Fitting a nanobody to a helical face of a Sphingomonas activator

One glutamine stands out on this target: it sits on a helix between greasy isoleucines and a leucine, with nanobody side chains gathered around it in the starting model. The target is the putative cat1 operon transcriptional activator from Sphingomonas sp. EC-HK361, possibly just one domain of it.

Target sequence: MYDVKHLRYFVAVATERSFTRGAERLNMAQPPLSRRIHEMEEELGTKLFDREARPLALTATGQLFYEQAIQVIQRAELSTAEQKPATVAE

Starting nanobody: QVQLQESGGGLVQPGGSLRLSCAASGTFFSTVLMGWYRQAPGKERELVASITFSGTTKYAESVEGRFTISRDNVKNTLYLQMNSLKPEDTAMYYCRDLITESWGQGTQVTVSS

Backbone model:
């Protein structure tokens, strides 16, 4: 579904409450970061951010996704750092 | 930009204990998912333990029951308590922000009789 790298993008922006500061944290340009998150929202069929909020805020769905994204990243990192995304049962 | 600085490594006998610390410095940022990694000579870096801001921990099987990860959210400091150390725990230990993928510089742990 989503690459773990893209979940990190979402979590960084949500944590910083800023696309610009999230991009700085990730050492990347802001436009491709913003584009990836927009694509993620379209794929989910819902907004994750309330872009009119100052500072930037998560929607209710965005908050739930944030908590789940952190857990997914934590779990993925534990399985094997350089390993392919195969299931553990193999 | 956040900088990560590890400390607390050293030489210890098998069965001994060490406590590693990782201080985050620079402009204040929330560190929501942090981890300790290690790299032994000739091997790849491996995750040892991770902890979320809310305190949810996970451990590699090789260290579970012996190592404890913890954090102080006021001081923005990450800890790794290492007990019952074995020679196979000898490695460079690194602190990492798992969201930004930022690494510390590492602290050496050597377990030798």
């Amino acid at each position: 579904m989503y690459d773990v790298k893209h979940l990190r993008y979402f979590v960084a922006v949500a944590t910083e409450r800023s696309f610009t500061r999230g991009a700085e944290r990730l050492n990347m340009a802001q436009p491709p970061l913003s584009r990836r998150i927009h694509e993620m929202e379209e794929e989910l069929g819902t907004k994750l951010f309330d872009r009119e909020a100052r500072p930037l805020a998560l929607t209710a769905t965005g908050q739930l996704f944030y908590e789940q994204a952190i857990q997914v990243i934590q779990r993925a990192e534990l399985s094997t750092a350089e390993q392919k995304p195969a299931t553990v049962a193999e | 930009q956040v900088q990560l600085q590890e400390s607390g490594g050293g030489l210890v006998q098998p069965g001994g204990s060490l406590r590693l610390s990782c201080a985050a410095s620079g402009t204040f940022f929330s560190t929501v998912l942090m981890g300790w990694y290690r790299q032994a000579p000739g091997k790849e870096r491996e995750l040892v333990a991770s902890i979320t801001f809310s305190g949810t921990t996970k451990y590699a099987e090789s260290v579970e029951g012996r190592f404890t990860i913890s954090r102080d959210n006021v001081k923005n400091t990450l800890y790794l308590q290492m007990n019952s150390l074995k020679p196979e725990d000898t490695a460079m230990y690194y602190c990492r922000d798992l969201i930004t993928e930022s690494w510390g510089q590492g602290t050496q742990v050597t377990v030798s009789s």

Every structure and binding effect here is computed, and none is measured. Residues are numbered sequentially along each chain, without an antibody numbering scheme.

The glutamine is target Q74. At the start, the nanobody's CDR2 loop hydrogen-bonds to it, CDR1 rests against target I70, I73 and E16, and CDR3 reaches target R8, V11, A12, R25 and E77. Mutations are always in the nanobody, and each variant is compared with the current lead, initially the starting design.

1. With L33V in CDR1 and Y59W in CDR2, computed binding goes down. L33 lies against target I73 and Q74, but the shorter valine keeps only Q74. Position 59 merely grazes target L78 with either ring. The nanobody shifts, bringing its V32 to target T15 and its I99 to target I73, apparently without making up the difference.

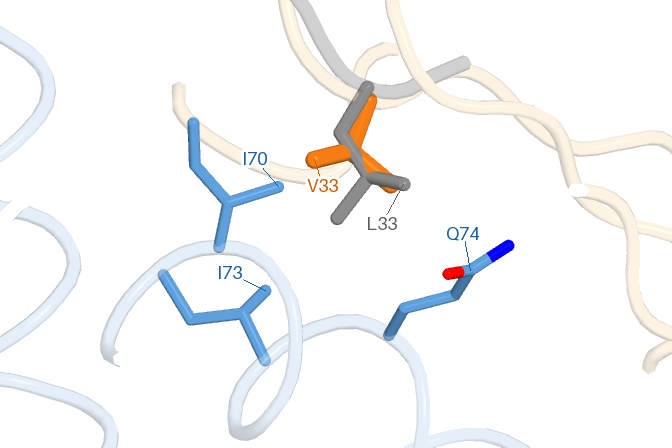
L33V beside target I70, I73 and Q74, with the old side chain in gray, the new one in orange and target residues in blue. Here and below, any dashes link polar atoms that lie close in one sampled model; only those that persist from model to model count as bonds in the text.

2. The pairing of V32T in CDR1 and S50T in CDR2 is disfavored by the calculation. T32 keeps valine's contact with target I70 and adds T15. T50 keeps serine's hydrogen bond to target Q74 and also presses against it. These added contacts do not explain the loss, though a hydroxyl beside greasy I70 may carry a cost.

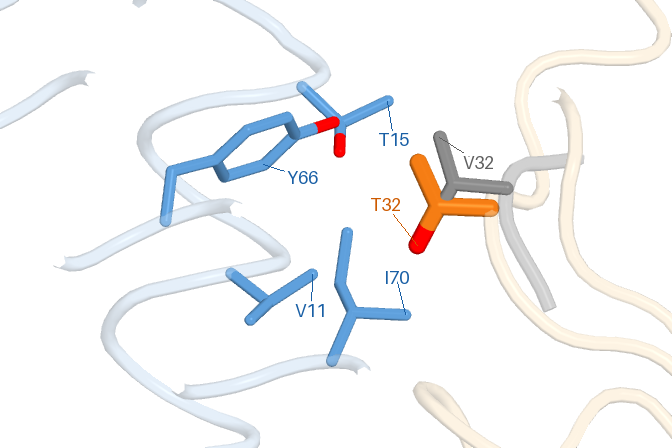
V32T with target V11, T15, Y66 and I70.

3. S30A and L33N, both in CDR1, bring a large predicted loss, and the nanobody has no reliable placement. S30 only brushed target T15, whereas L33 covered target I73 and Q74. Putting a polar amide against isoleucine is the likelier problem, though the two mutations are not separated.

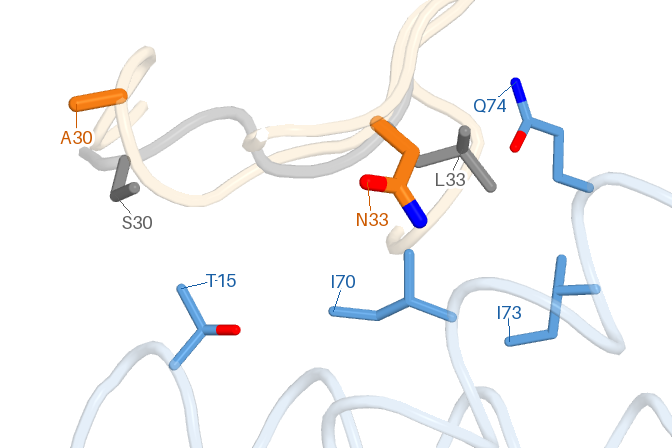
L33N and S30A laid onto the earlier design's pose, with target T15, I70, I73 and Q74.

4. Two CDR1 methionines, F29M and V32M, are far inferior by the score. In the lead, F29 leans on target E16 and V32 on target I70. The variant's binding geometry is uncertain, so it is only a guess that long, flexible side chains fit poorly here.

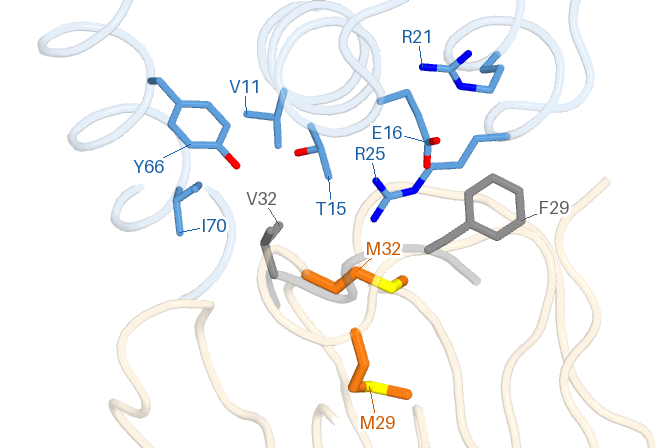
V32M and F29M near target V11, T15, E16, R21, R25, Y66 and I70.

5. Combining L33F with E101R in CDR3 sends computed binding sharply down, with no dependable model of the complex. E101 formed a salt bridge with target R8, so arginine would replace attraction with repulsion. Phenylalanine may also crowd the space L33 filled beside target I73 and Q74.

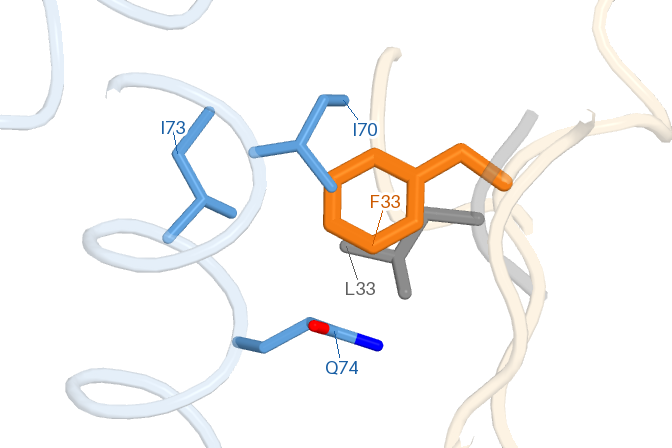
L33F next to target I70, I73 and Q74.

6. V32A together with I99E in CDR3 is strongly disfavored, and no convincing pose emerges. Alanine offers target I70 less surface than valine did. I99 sat on target V11 and A12, a nonpolar patch where a carboxylate would probably give up water for little return.

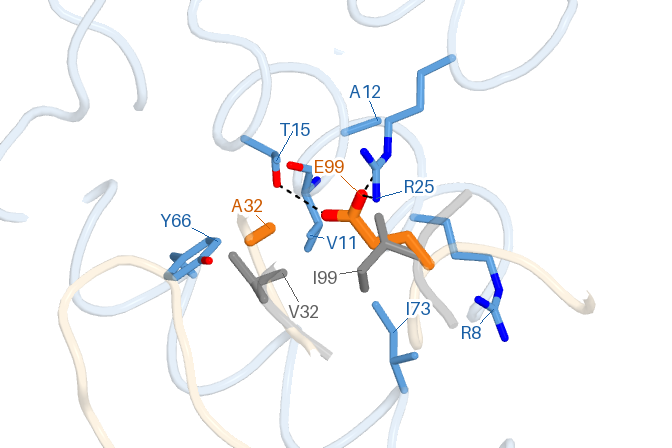
I99E and V32A among target R8, V11, A12, T15, R25, Y66 and I73.

7. V32P, along with K58L in CDR2, gives a predicted gain. Proline keeps target I70 and adds V11 and T15, and its ring may also steady the loop. L58 retains lysine's contacts with target Q74 and L78 and adds R75, plausibly because a neutral side chain approaches arginine more easily. Either mutation could be responsible, and both carry forward in the new lead.

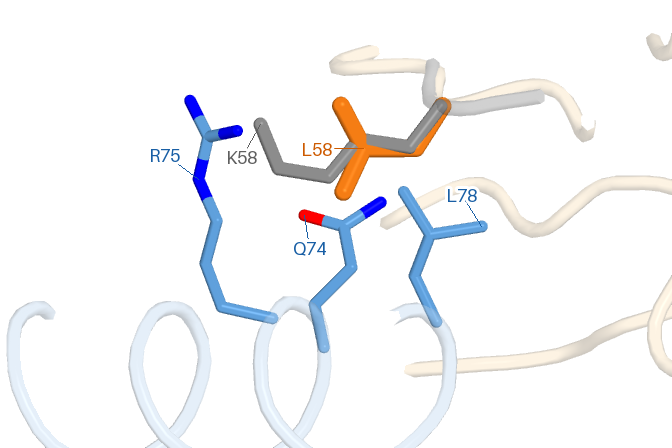
K58L alongside target Q74, R75 and L78.

8. Computed binding falls steeply with the CDR3 pair L98E and I99Q, and the nanobody's position becomes unclear. L98 rested on target E77 while its backbone hydrogen-bonded to target R8. Glutamate there would put acid beside acid, and Q99 would bring a polar group to target V11 and A12.

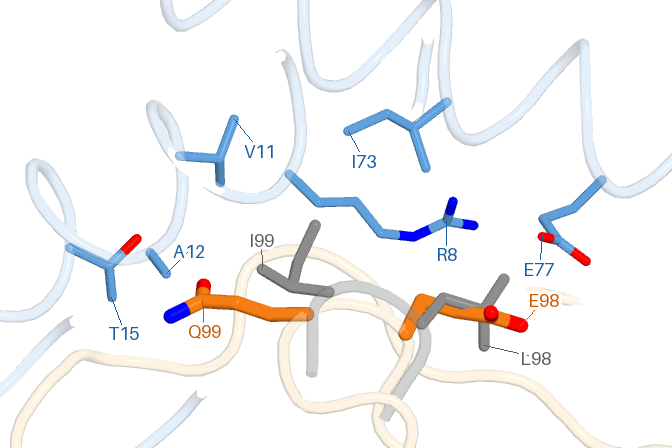
I99Q and L98E laid onto the earlier design's pose, with target R8, V11, A12, T15, I73 and E77.

9. T52V in CDR2 plus E101W produces a large predicted loss. Position 52 touches target I70 before and after. Tryptophan, however, gives up the salt bridge to target R8 and settles on target L26. Nanobody V2 also leaves target R25, and P32 leaves target V11. The missing charge pair is the most evident suspect.

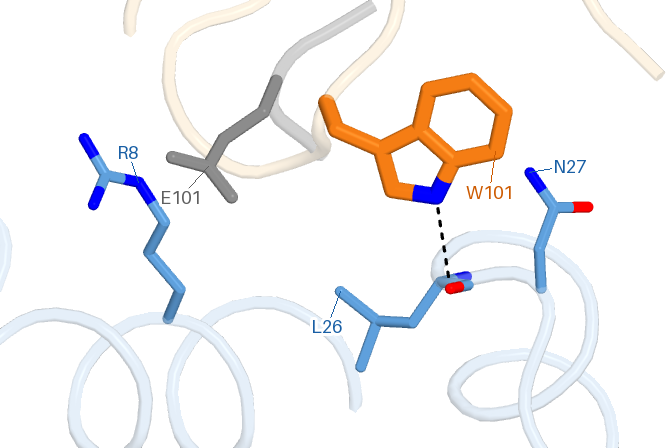
E101W with target R8, L26 and N27.

10. The calculation heavily disfavors L58W with L98Y and cannot place the nanobody with confidence. One leucine fitted along target Q74, R75 and L78, the other against target E77. Bulky, rigid rings may be too much for one or both spots.

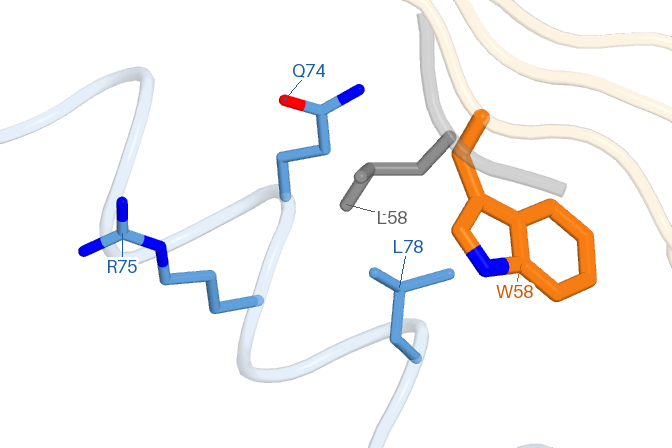
L58W beside target Q74, R75 and L78.

11. I51F in CDR2 and T100V in CDR3 prove far inferior by the score, leaving the pose unresolved. I51 hardly met target Q74, while T100 lay against target R25. Phenylalanine could disturb the nanobody's own packing, and valine removes a hydroxyl near a charge, but the contacts do not settle the cause.

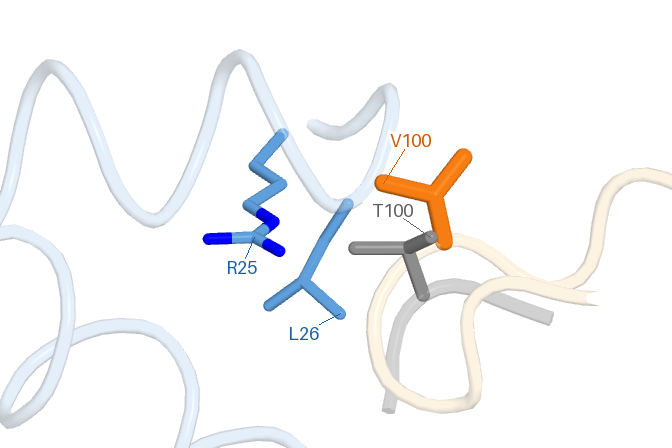
T100V near target R25 and L26.

12. With F29S and L98M, computed binding goes up. F29 has no stable target contact in the current lead, whereas S29 makes backbone hydrogen bonds to target E16 and R25. Neighboring nanobody F28 now lies against target E16, E24 and R25, suggesting that the small serine lets CDR1 resettle. M98 preserves leucine's contacts with target R8 and E77. Although nanobody V2 loses target R25 and nanobody E61 loses a backbone hydrogen bond to target E82, this becomes the current lead, with both mutations kept.

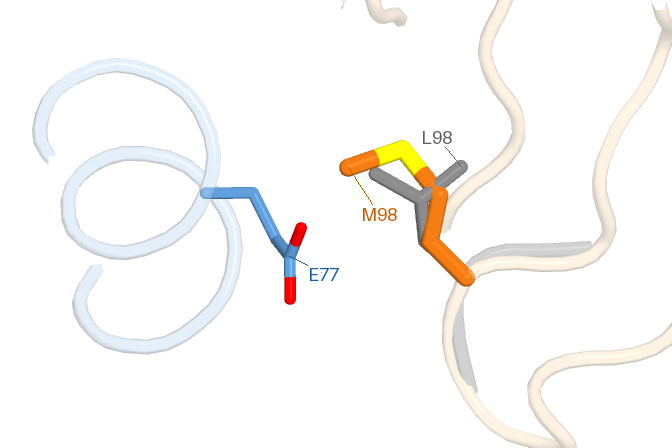
L98M against target E77.

13. S29V paired with S50T yields a predicted loss. V29 drops the backbone bonds to target E16 and R25, perhaps because a branched side chain changes the loop's shape. T50 again holds target Q74. Nanobody S30 picks up a backbone bond to target R25 and L33 reaches target I70, but these seem not to compensate.

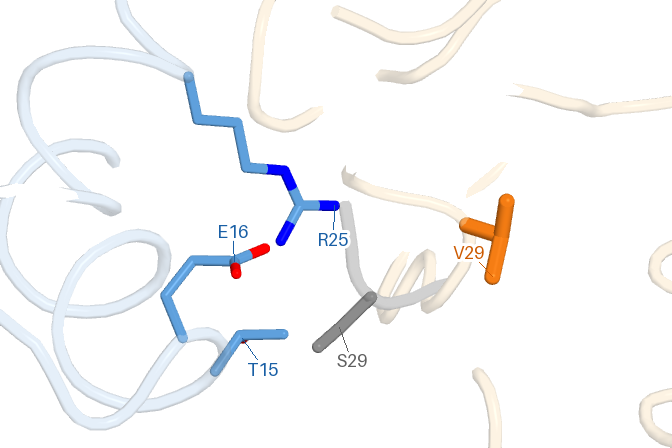
S29V with target T15, E16 and R25.

14. L33Y and the CDR2 mutation T56Q are strongly disfavored. Tyrosine still meets target I73 and Q74, but Q56 loses the backbone hydrogen bond to Q74 and scarcely reaches it. Nanobody P32 comes off target I70 and L58 off target R75, as though the larger side chains prop the surfaces apart.

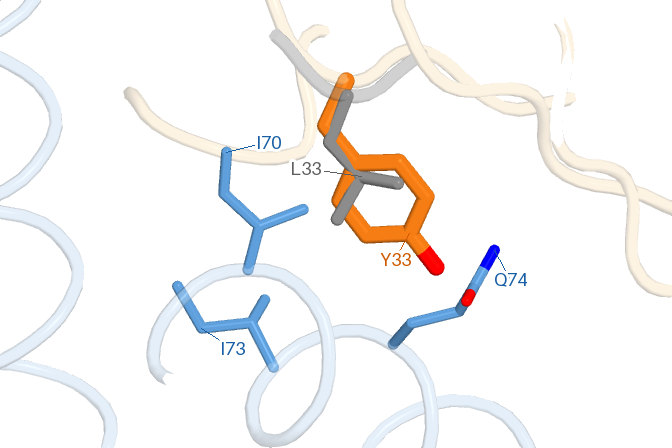
L33Y facing target I70, I73 and Q74.

15. For S50M with E101S, computed binding drops a long way and no trustworthy pose remains. Methionine cannot reproduce serine's hydroxyl bond to target Q74, and S101 has no charge to pair with target R8. Either missing interaction could matter.

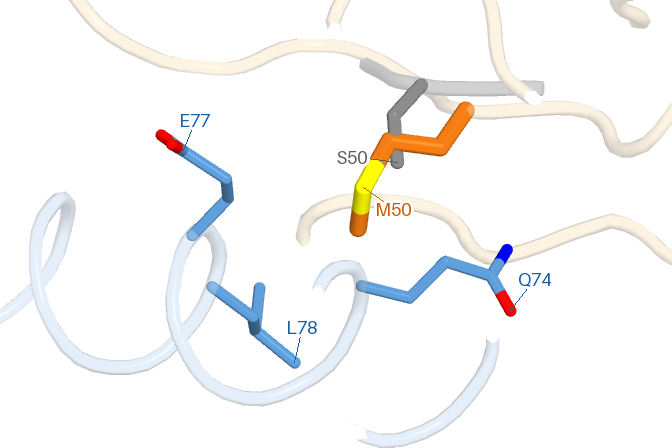
S50M near target Q74, E77 and L78.

16. T56L and I99D add up to a large predicted loss. L56 keeps the backbone bond to target Q74 and adds contact with Q71. D99 abandons isoleucine's place on target R8, V11 and A12 for a salt bridge with R25. Meanwhile, nanobody S29 loses both backbone partners and F28 loses target E24. The new salt bridge seems a poor trade for the nonpolar packing and CDR1's hold.

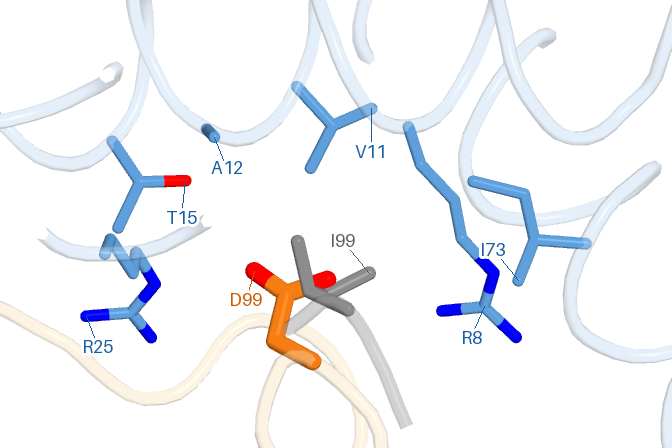
I99D among target R8, V11, A12, T15, R25 and I73.

17. The CDR2 neighbors S50K and I51P come out far inferior by the score, with no settled docking. Lysine is probably too long for the spot where S50 bonds to target Q74. I51 had little target contact, so proline might act by distorting the nanobody's backbone.

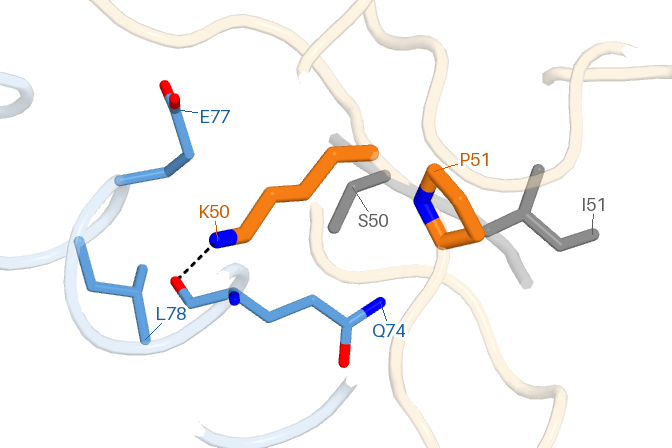
S50K and I51P with target Q74, E77 and L78.

18. L33I with D97Y in CDR3 takes computed binding far down. Isoleucine, like valine earlier, keeps target Q74 but misses I73. Y97 forfeits aspartate's salt bridge with target R25 and only skims T15. Nanobody T27 gains a backbone bond to R25, but F28 loses target E16, E24 and R25, so the damage appears to spread into CDR1.

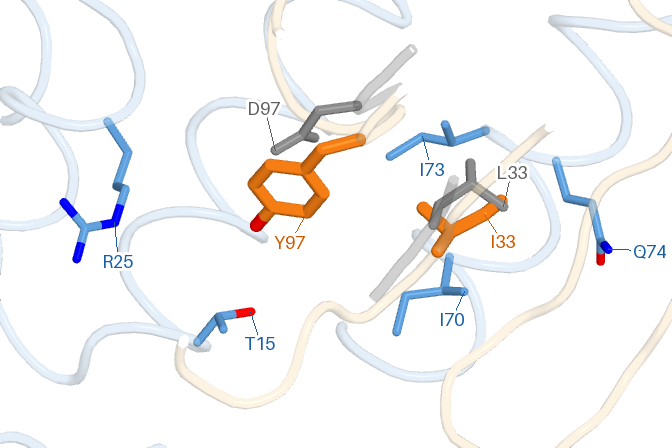
L33I and D97Y beside target T15, R25, I70, I73 and Q74.

The best design overall is variant 12, which carries F29S, V32P, K58L and L98M. Its predicted binding is far better than the start's, and its interface is modelled with confidence.

Final nanobody: QVQLQESGGGLVQPGGSLRLSCAASGTFSSTPLMGWYRQAPGKERELVASITFSGTTLYAESVEGRFTISRDNVKNTLYLQMNSLKPEDTAMYYCRDMITESWGQGTQVTVSS

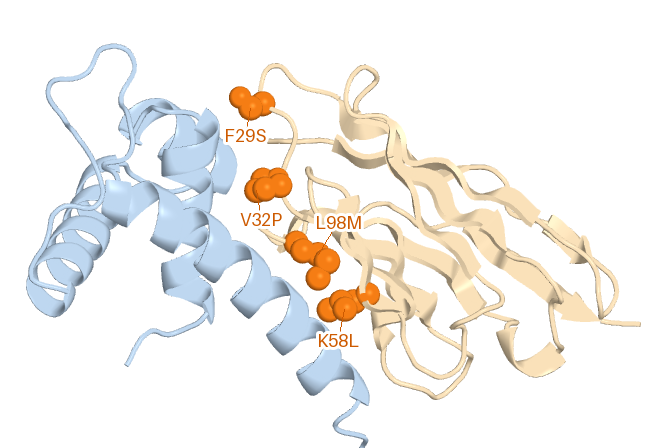
The whole final complex, with the target in pale blue, the nanobody in pale orange and side chains that differ from the start as orange spheres.

What does this target want? Since every mutation came with a partner, the preferences for single positions are inferences. The predictions favor moderately sized nonpolar side chains over the helices: nanobody P32 on target T15 and I70, L33 on I73 and Q74, L58 on Q74, R75 and L78, M98 on E77, and I99 on V11 and A12.

Around that packing, they favor matched polar partners. Nanobody E101 and D97 supply acids for target R8 and R25, while R96 and framework Y37 engage target E77. Small nanobody S50 and the backbone of T56 hold target Q74. Serine at nanobody position 29 goes with backbone bonds to target E16 and R25, with F28 lying alongside.

The predictions argue against removing either CDR3 acid, making position 99 polar, replacing L33, putting a long side chain at 50, or adding large rings at 58 and 98.